The target is a bacterial histidinol-phosphatase, or possibly one domain of it: MQTPVENDLLDFAKAIAAEAASLTLQWFQSHDLRVDIKSDTTEVTDADKAVEEYLRTAIGKEFPHDTIIGEESENFSGESQRKWIIDPIDGTASFARGVPLYSSLLAMFDDSGPAIGIIHLPALNEFIAAGRGRGVSCSQLENSVSSVTKVSDSCISSSSFDTPWWPENSLLKIAASGAKTRTWGDGYGYFLVATGRIEAMVDPSLYTYDIAPMLTIIPECGGVISTWDGKSELVDKVGWVASNGLIHNDLLALLNN

The starting design is a 63-residue minibinder: GEAEREALRARLRNEATKKFVAGVKIVFALRASGDPGDLQEAEELKELLFDEHAARLKRIDAI

Co-folded model of the target and the binder:
């Protein structure tokens, strides 16, 4: 039996995530935007840094003993059991190109596991925020997964089907399944699963900060989320599936052929 | 009415965010210089900037 996250904590997380996400709009589609390449060849911008700095400062002032893990700055290890995971801008390539499908992600884990998950899509003015045992608040009226029962009737999205991380046999099985495929990717794809607009989001390799909020969001919307081998451990560079649950095991079977 | 006050709050929040971001850009420029004195100045400016932004948002919310 899992303890619901405290309402005040969820309200705090929702407020800081909304403010942090709104900062991105000052850079989005502006001539001031600078894109840096990190040592591992990923992209970063000043907007990423500003969002992460805002969240770290806000969390650190309210909960000085909580652990904070982020993409842009060194992690802070605290003494409490609460761990905050920040992905300031998910879909930085979209952001850098002025494509409005980027998201800002915040998660919190406690000693009972995933507790808070938040996706903001500032350029679309969309969001979903979930607390363990608290359901969701969402910009969409529909905030539960779809009821489609067959992969062949499904819409399946991914951040990319061209990445070298996709096993060829997995792609061939998806192509042969009859499912429609799209590349409504990154946090937006998971938002679409959560709101019932597609049946699954599949990524072959993600960092923990890319997926962490979905571990609360997807179950609170009635869906299922796991790694490709059916686990839920946060490990970098593993594949994930979020789905309506009804197609989940069939989809895992296709991916692992 | 309330609709007019909410429109005013939204406009003021946008202006507040512009000021905050302008300050954040200065903080990042100071950090990028690599000079220890500029690094200290960056952190001092950051603290002032965040306090002023929080106070501004609070005043806007009270409208």
């Amino acid at each position: 039996m899992q303890t619901p996250v405290e309402n005040d904590l969820l309200d705090f997380a929702k407020a800081i995530a909304a403010e942090a996400a709104s900062l991105t709009l000052q850079w989005f589609q502006s001539h001031d935007l600078r894109v840096d390449i990190k040592s591992d060849t990923t992209e970063v911008t000043d907007a990423d840094k500003a969002v992460e700095e805002y969240l770290r400062t806000a969390i650190g002032k309210e909960f000085p003993h909580d652990t904070i893990i982020g993409e842009e700055s060194e992690n802070f290890s605290g003494e409490s059991q609460r761990k905050w995971i920040i992905d300031p801008i998910d879909g930085t390539a979209s952001f850098a190109r002025g494509v409005p499908l980027y998201s800002s992600l915040l998660a919190m884990f406690d000693d009972s596991g995933p507790a808070i998950g938040i996706i903001h899509l500032p350029a679309l003015n969309e969001f979903i925020a979930a607390g363990r045992g608290r359901g969701v608040s969402c910009s969409q009226l529909e905030n539960s997964v779809s009821s489609v029962t067959k992969v062949s009737d499904s819409c399946i999205s991914s951040s990319s089907f061209d990445t070298p991380w996709w096993p060829e046999n997995s792609l061939l099985k998806i192509a042969a399944s009859g499912a429609k495929t799209r590349t409504w990717g990154d946090g937006y794809g998971y938002f679409l699963v959560a709101t019932g607009r597609i049946e699954a989001m599949v990524d072959p390799s993600l960092y923990t900060y890319d997926i962490a909020p979905m571990l609360t969001i997807i179950p609170e919307c009635g869906g299922v989320i796991s790694t490709w081998d059916g686990k839920s451990e946060l490990v970098d560079k593993v594949g994930w599936v979020a789905s309506n649950g009804l197609i989940h095991n069939d989809l895992l079977a296709l991916l692992n052929n | 009415g309330e609709a007019e006050r909410e429109a005013l709050r939204a406009r003021l929040r946008n202006e507040a965010t512009k000021k905050f971001v302008a300050g954040v850009k200065i903080v990042f420029a100071l950090r990028a210089s690599g000079d220890p004195g500029d690094l200290q100045e960056a952190e001092e400016l950051k603290e002032l900037l965040f306090d002023e932004h929080a106070a501004r948002l609070k005043r806007i919310d009270a409208i």

Two binder helices lie across a mostly helical patch of the target. The first reaches from target L23, Q26 and W27 to D46, K49 and A50, while the second meets target E19, E53, Y54, T57 and K61. All structures here are computed, and every verdict on binding comes from those models rather than from measurement. Mutations are always in the binder, and each variant is compared with the parent, the best design so far.

In the first helix, V21 rests on target Q26 and W27. In the second, F50 covers target E53, Y54 and T57, and D51 forms a salt bridge with target K61. Is V21H + F50N + D51K neutral for predicted binding?

Result: No, it is very detrimental, and the model finds no reliable pose. Two hydrophobic contacts turn polar and a positive charge is placed by target K61, but their effects cannot be separated.

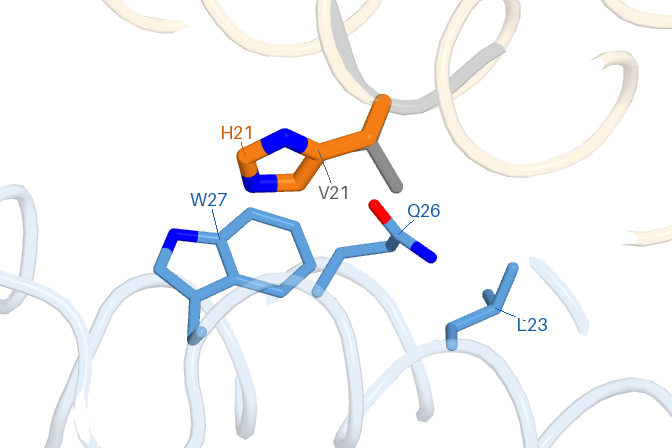
V21H on the parent's pose near target L23, Q26 and W27, with the old side chain gray, the new one orange and target residues blue. Each close-up shows one of several predicted models, with close polar atoms joined by dashes; the discussion ignores those that don't recur across predictions.

F28, in the first helix, lies against target D46, K49 and A50, and F50 against target E53, Y54 and T57. Does F28I + F50P improve the modelled fit?

Result: No, predicted binding worsens greatly, with no dependable placement. Two aromatic rings are gone, and proline probably disrupts the second helix.

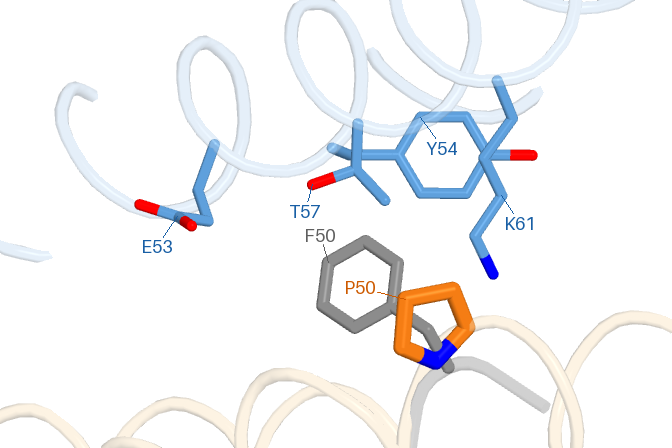
F50P on the parent's pose, with target E53, Y54, T57 and K61.

K25, in the first helix, touches target W27 and pairs with target D32. K46, in the second, pairs with target E53, beside the surface F50 covers. Would K25F + K46Y + F50M make predicted binding worse or better?

Result: Much worse, and the complex cannot be modelled with confidence. Two salt bridges and the ring at 50 disappear together, so the cause is unresolved.

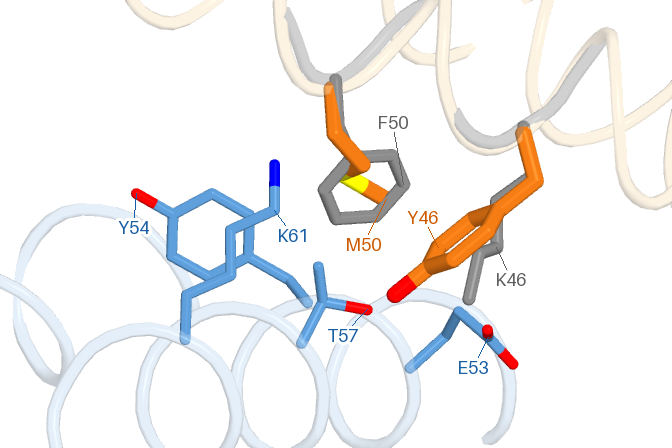
K46Y + F50M on the parent's pose, with target E53, Y54, T57 and K61.

In the first helix, T17 touches target L23 and Q26, while V24 only grazes target A50. Is complex formation predicted to be favoured or disfavoured by T17R + V24F?

Result: Favoured, and this variant becomes the parent. R17 lies along target E19, S22, L23 and Q26 and forms a salt bridge with E19. F24 reaches target A50 and E53, though binder K25 leaves target W27. Both longer side chains add contact, so either could be responsible.

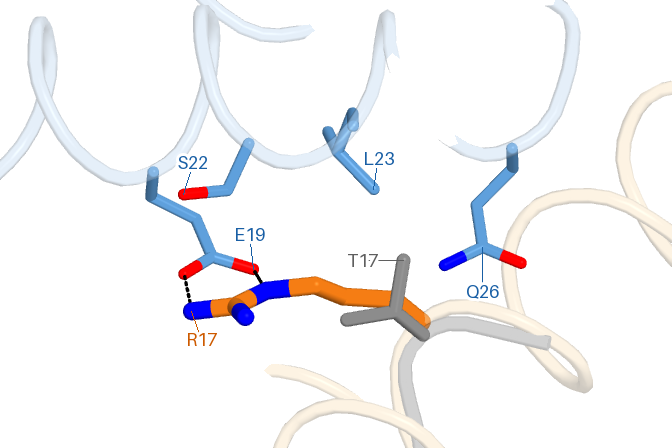
T17R with target E19, S22, L23 and Q26.

R17 now spans target E19, S22, L23 and Q26. Is R17S a neutral change as far as predicted binding goes?

Result: No, it is detrimental. Serine keeps only target Q26, which binder K18 now also touches. It is probably too short to cover this stretch, and it has no charge to offer target E19.

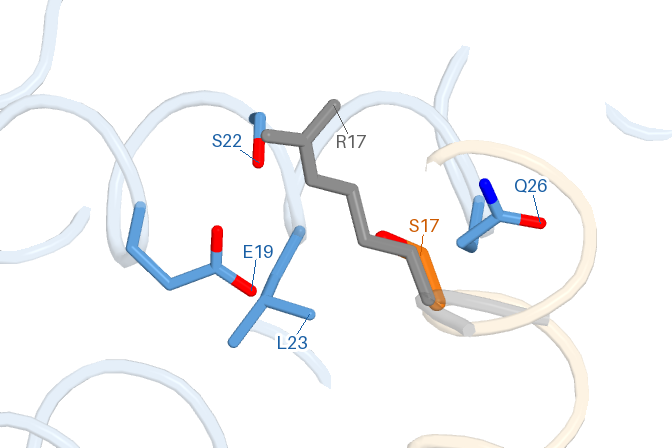
R17S with target E19, S22, L23 and Q26.

K25 pairs with D32 in a target loop, and F28 sits on target D46, K49 and A50. Does K25L + F28W improve complementarity in the model?

Result: No, predicted binding falls steeply and no credible pose emerges. Leucine cannot make the salt bridge and tryptophan may crowd the site, but neither is tested alone.

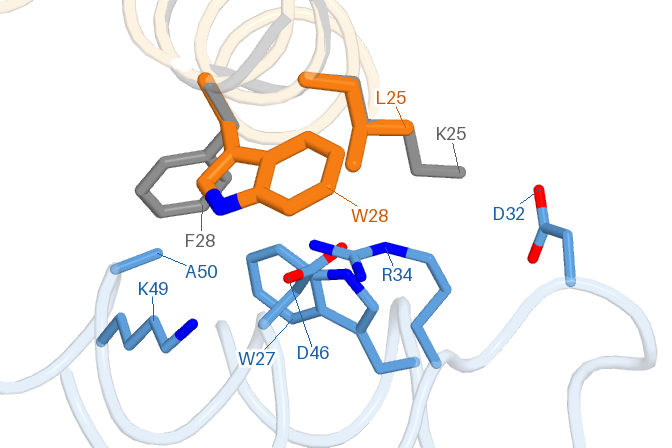
K25L + F28W on the parent's pose, with target W27, D32, D46, K49 and A50.

In the second helix, K46 pairs with target E53 and L57 leans on target E19. Would K46E + L57F make the binder worse or better in the prediction?

Result: Much worse. E46 still touches target E53, but like charges now meet, and F57 scarcely reaches target E19. Binder E43 is no longer close to target E53, yet that relief does not rescue the variant. Repulsion at 46 is a likely cause, though weaker packing at 57 may contribute.

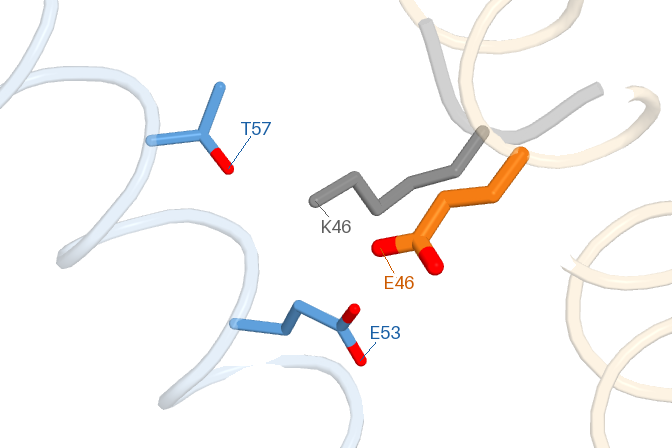
K46E with target E53 and T57.

Along the first helix, R17 pairs with target E19, V21 meets target Q26 and W27, and K25 pairs with target D32. Does the model favour or disfavour complex formation with R17I + V21R + K25M?

Result: It is strongly disfavoured, and the pose is uncertain. Two salt bridges are removed and a long, charged side chain replaces a compact hydrophobic one, any of which could matter.

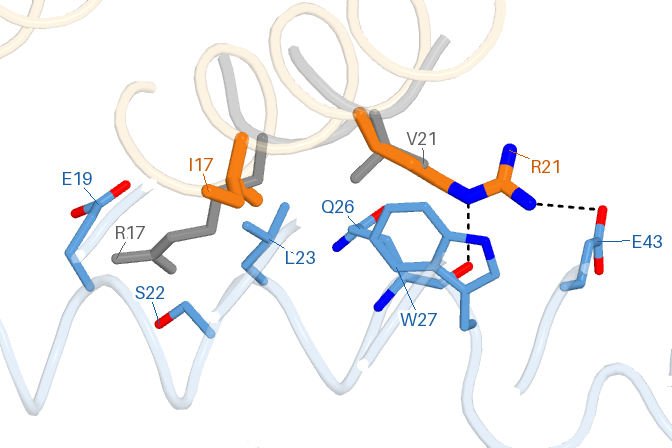
R17I + V21R with target E19, S22, L23, Q26 and W27.

R17 pairs with target E19, which also hydrogen-bonds to H53 of the binder's second helix. F50 rests on target Y54 and T57. Is R17Y + F50Y + H53Q predicted to be neutral?

Result: No, it is highly detrimental, leaving no trustworthy pose. Changing both polar partners of target E19 may be costly, although the added hydroxyl at 50 cannot be ruled out.

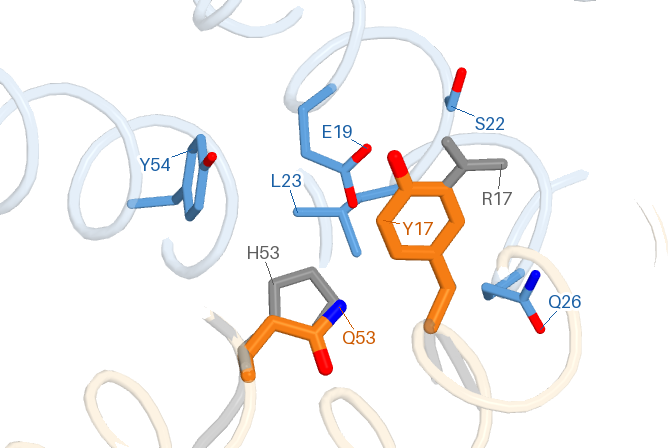
R17Y + H53Q on the parent's pose, with target E19, S22, L23, Q26 and Y54.

F50 contacts target Y54 and T57. Does F50W alone improve the predicted interface?

Result: No, modelled binding worsens. Tryptophan touches target T57, A58 and K61 but leaves Y54, and binder D51 loses its salt bridge with target K61. The larger ring seems to give up a useful aromatic contact and disturb the neighbouring charge pair.

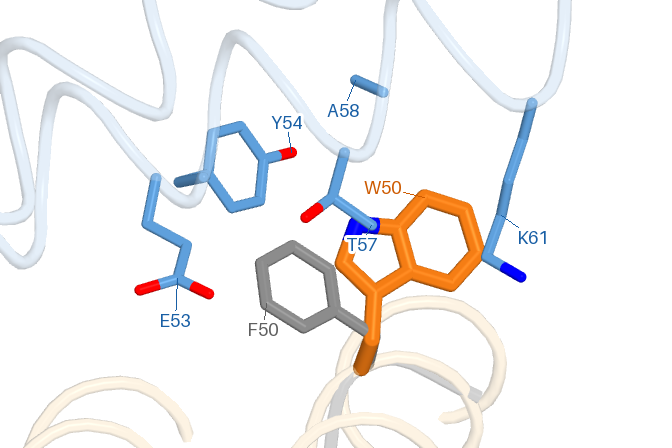
F50W with target E53, Y54, T57, A58 and K61.

L57 lies against target E19. Would L57Y make modelled binding worse or better?

Result: Worse. Tyrosine keeps that contact and adds a hydrogen bond to target E19, but the bridge from binder D51 to target K61 is lost. The local contacts do not explain the decline; perhaps the ring shifts the second helix.

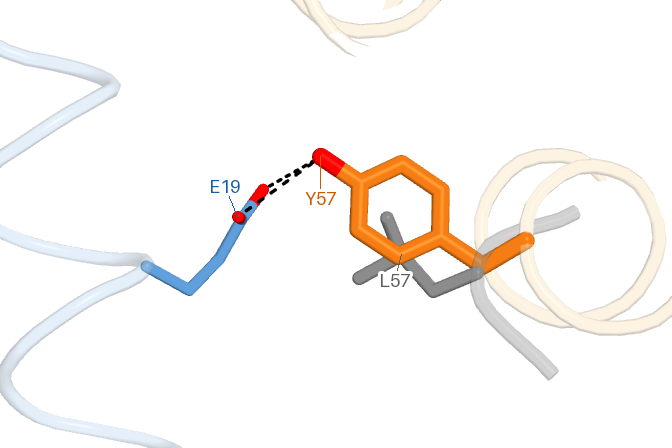
L57Y with target E19.

R17 covers target S22, L23 and Q26 and pairs with target E19. Is the predicted complex favoured or disfavoured by R17N?

Result: Disfavoured. Asparagine hydrogen-bonds to target S22 and still touches L23 and Q26, but no longer reaches E19. As with serine, a shorter neutral side chain appears unable to replace arginine's reach and charge.

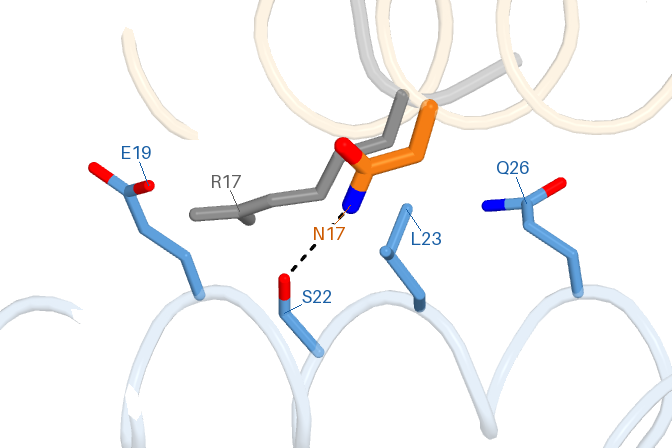
R17N with target E19, S22, L23 and Q26.

K46 lies on target E53 and forms a salt bridge with it. Is K46W neutral for computed binding?

Result: No, it is beneficial, and this variant becomes the parent. Tryptophan spreads over target E53, Y54 and T57 and hydrogen-bonds to E53 and T57. Binder E47 gains a salt bridge with target K61, while binder F28 loses touch with target D46. A broad ring with a hydrogen-bond donor apparently outweighs the lost charge pair. Tyrosine here fared badly, but it came with two other mutations.

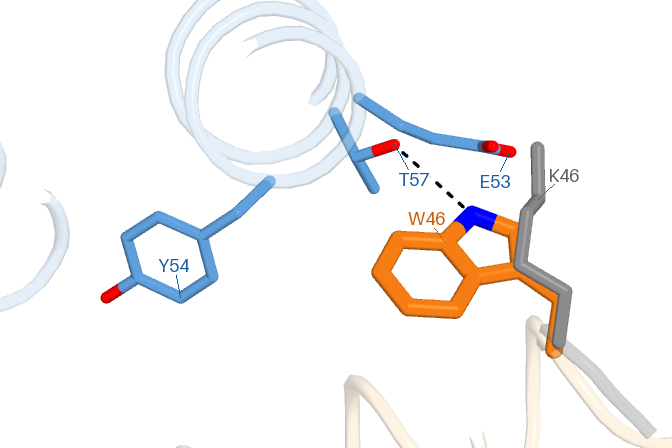
K46W with target E53, Y54 and T57.

In this parent, R17 still pairs with target E19 and lies on target S22, L23 and Q26. Does R17Y by itself improve the modelled fit?

Result: No, predicted binding worsens sharply. Tyrosine keeps the packing and hydrogen-bonds to target E19, and binder R13 takes up a salt bridge there. However, binder H53 and L57 both lose their hold on that glutamate. Arginine's value may therefore lie partly in engaging target E19 while leaving room for the second helix.

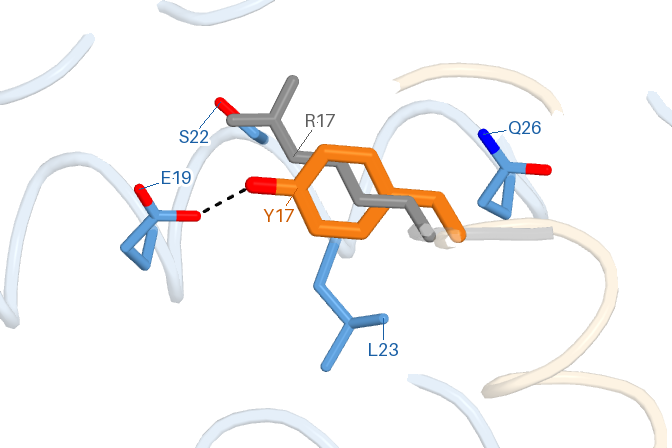
R17Y with target E19, S22, L23 and Q26.

In the first helix, F20 touches target L23 and Y54, and F24 touches target A50 and E53. A54, in the second, has no consistent target contact. Would F20I + F24I + A54V make predicted binding worse or better?

Result: Better, and all three mutations are kept. I20 retains only target Y54, I24 retains only target A50, and V54 still makes no steady contact. Binder R17, V21 and K25 gain packing on target E19, L23 and W27, respectively. Binder N14 and R17 lose their contacts with target Q26, and binder W46 loses its hydrogen bond to target E53. Smaller side chains may let the first helix settle more closely, but no single mutation can be credited.

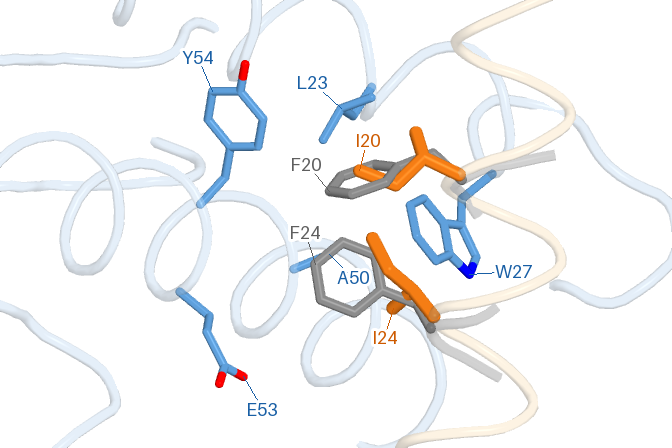
F20I + F24I with target L23, W27, A50, E53 and Y54.

This last variant is the best overall. It carries T17R, F20I, V24I, K46W and A54V, has a confidently modelled interface, and is predicted to bind far better than the starting design.

Final sequence: GEAEREALRARLRNEARKKIVAGIKIVFALRASGDPGDLQEAEELWELLFDEHVARLKRIDAI

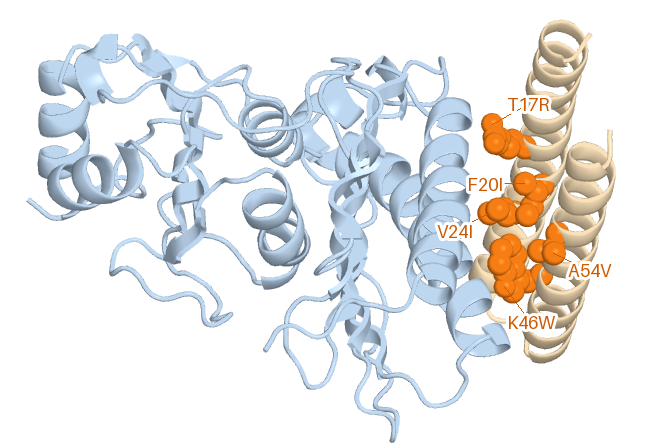
The final complex, with the target pale blue, the binder pale orange and side chains that differ from the start as orange spheres.

The predictions favour a binder that surrounds target E19, with arginine at 17 for charge and reach, supported by histidine at 53 and leucine at 57. They favour tryptophan at 46 and phenylalanine at 50 over target Y54 and T57, with acidic residues at 47 and 51 facing target K61. Along the first helix, the best model places compact hydrophobic residues at 20, 21 and 24, lysine at 25 on target W27, phenylalanine at 28 by target A50, and arginine at 31 paired with target E53, though none of these is tested singly.

The models disfavour serine, asparagine or tyrosine at 17, tryptophan at 50 and tyrosine at 57. Proline within a helix and like charges facing target E53 or K61 also look worth avoiding, on evidence from combined mutations only. Added bulk or an extra hydrogen bond appears to help only when the neighbouring contacts largely survive.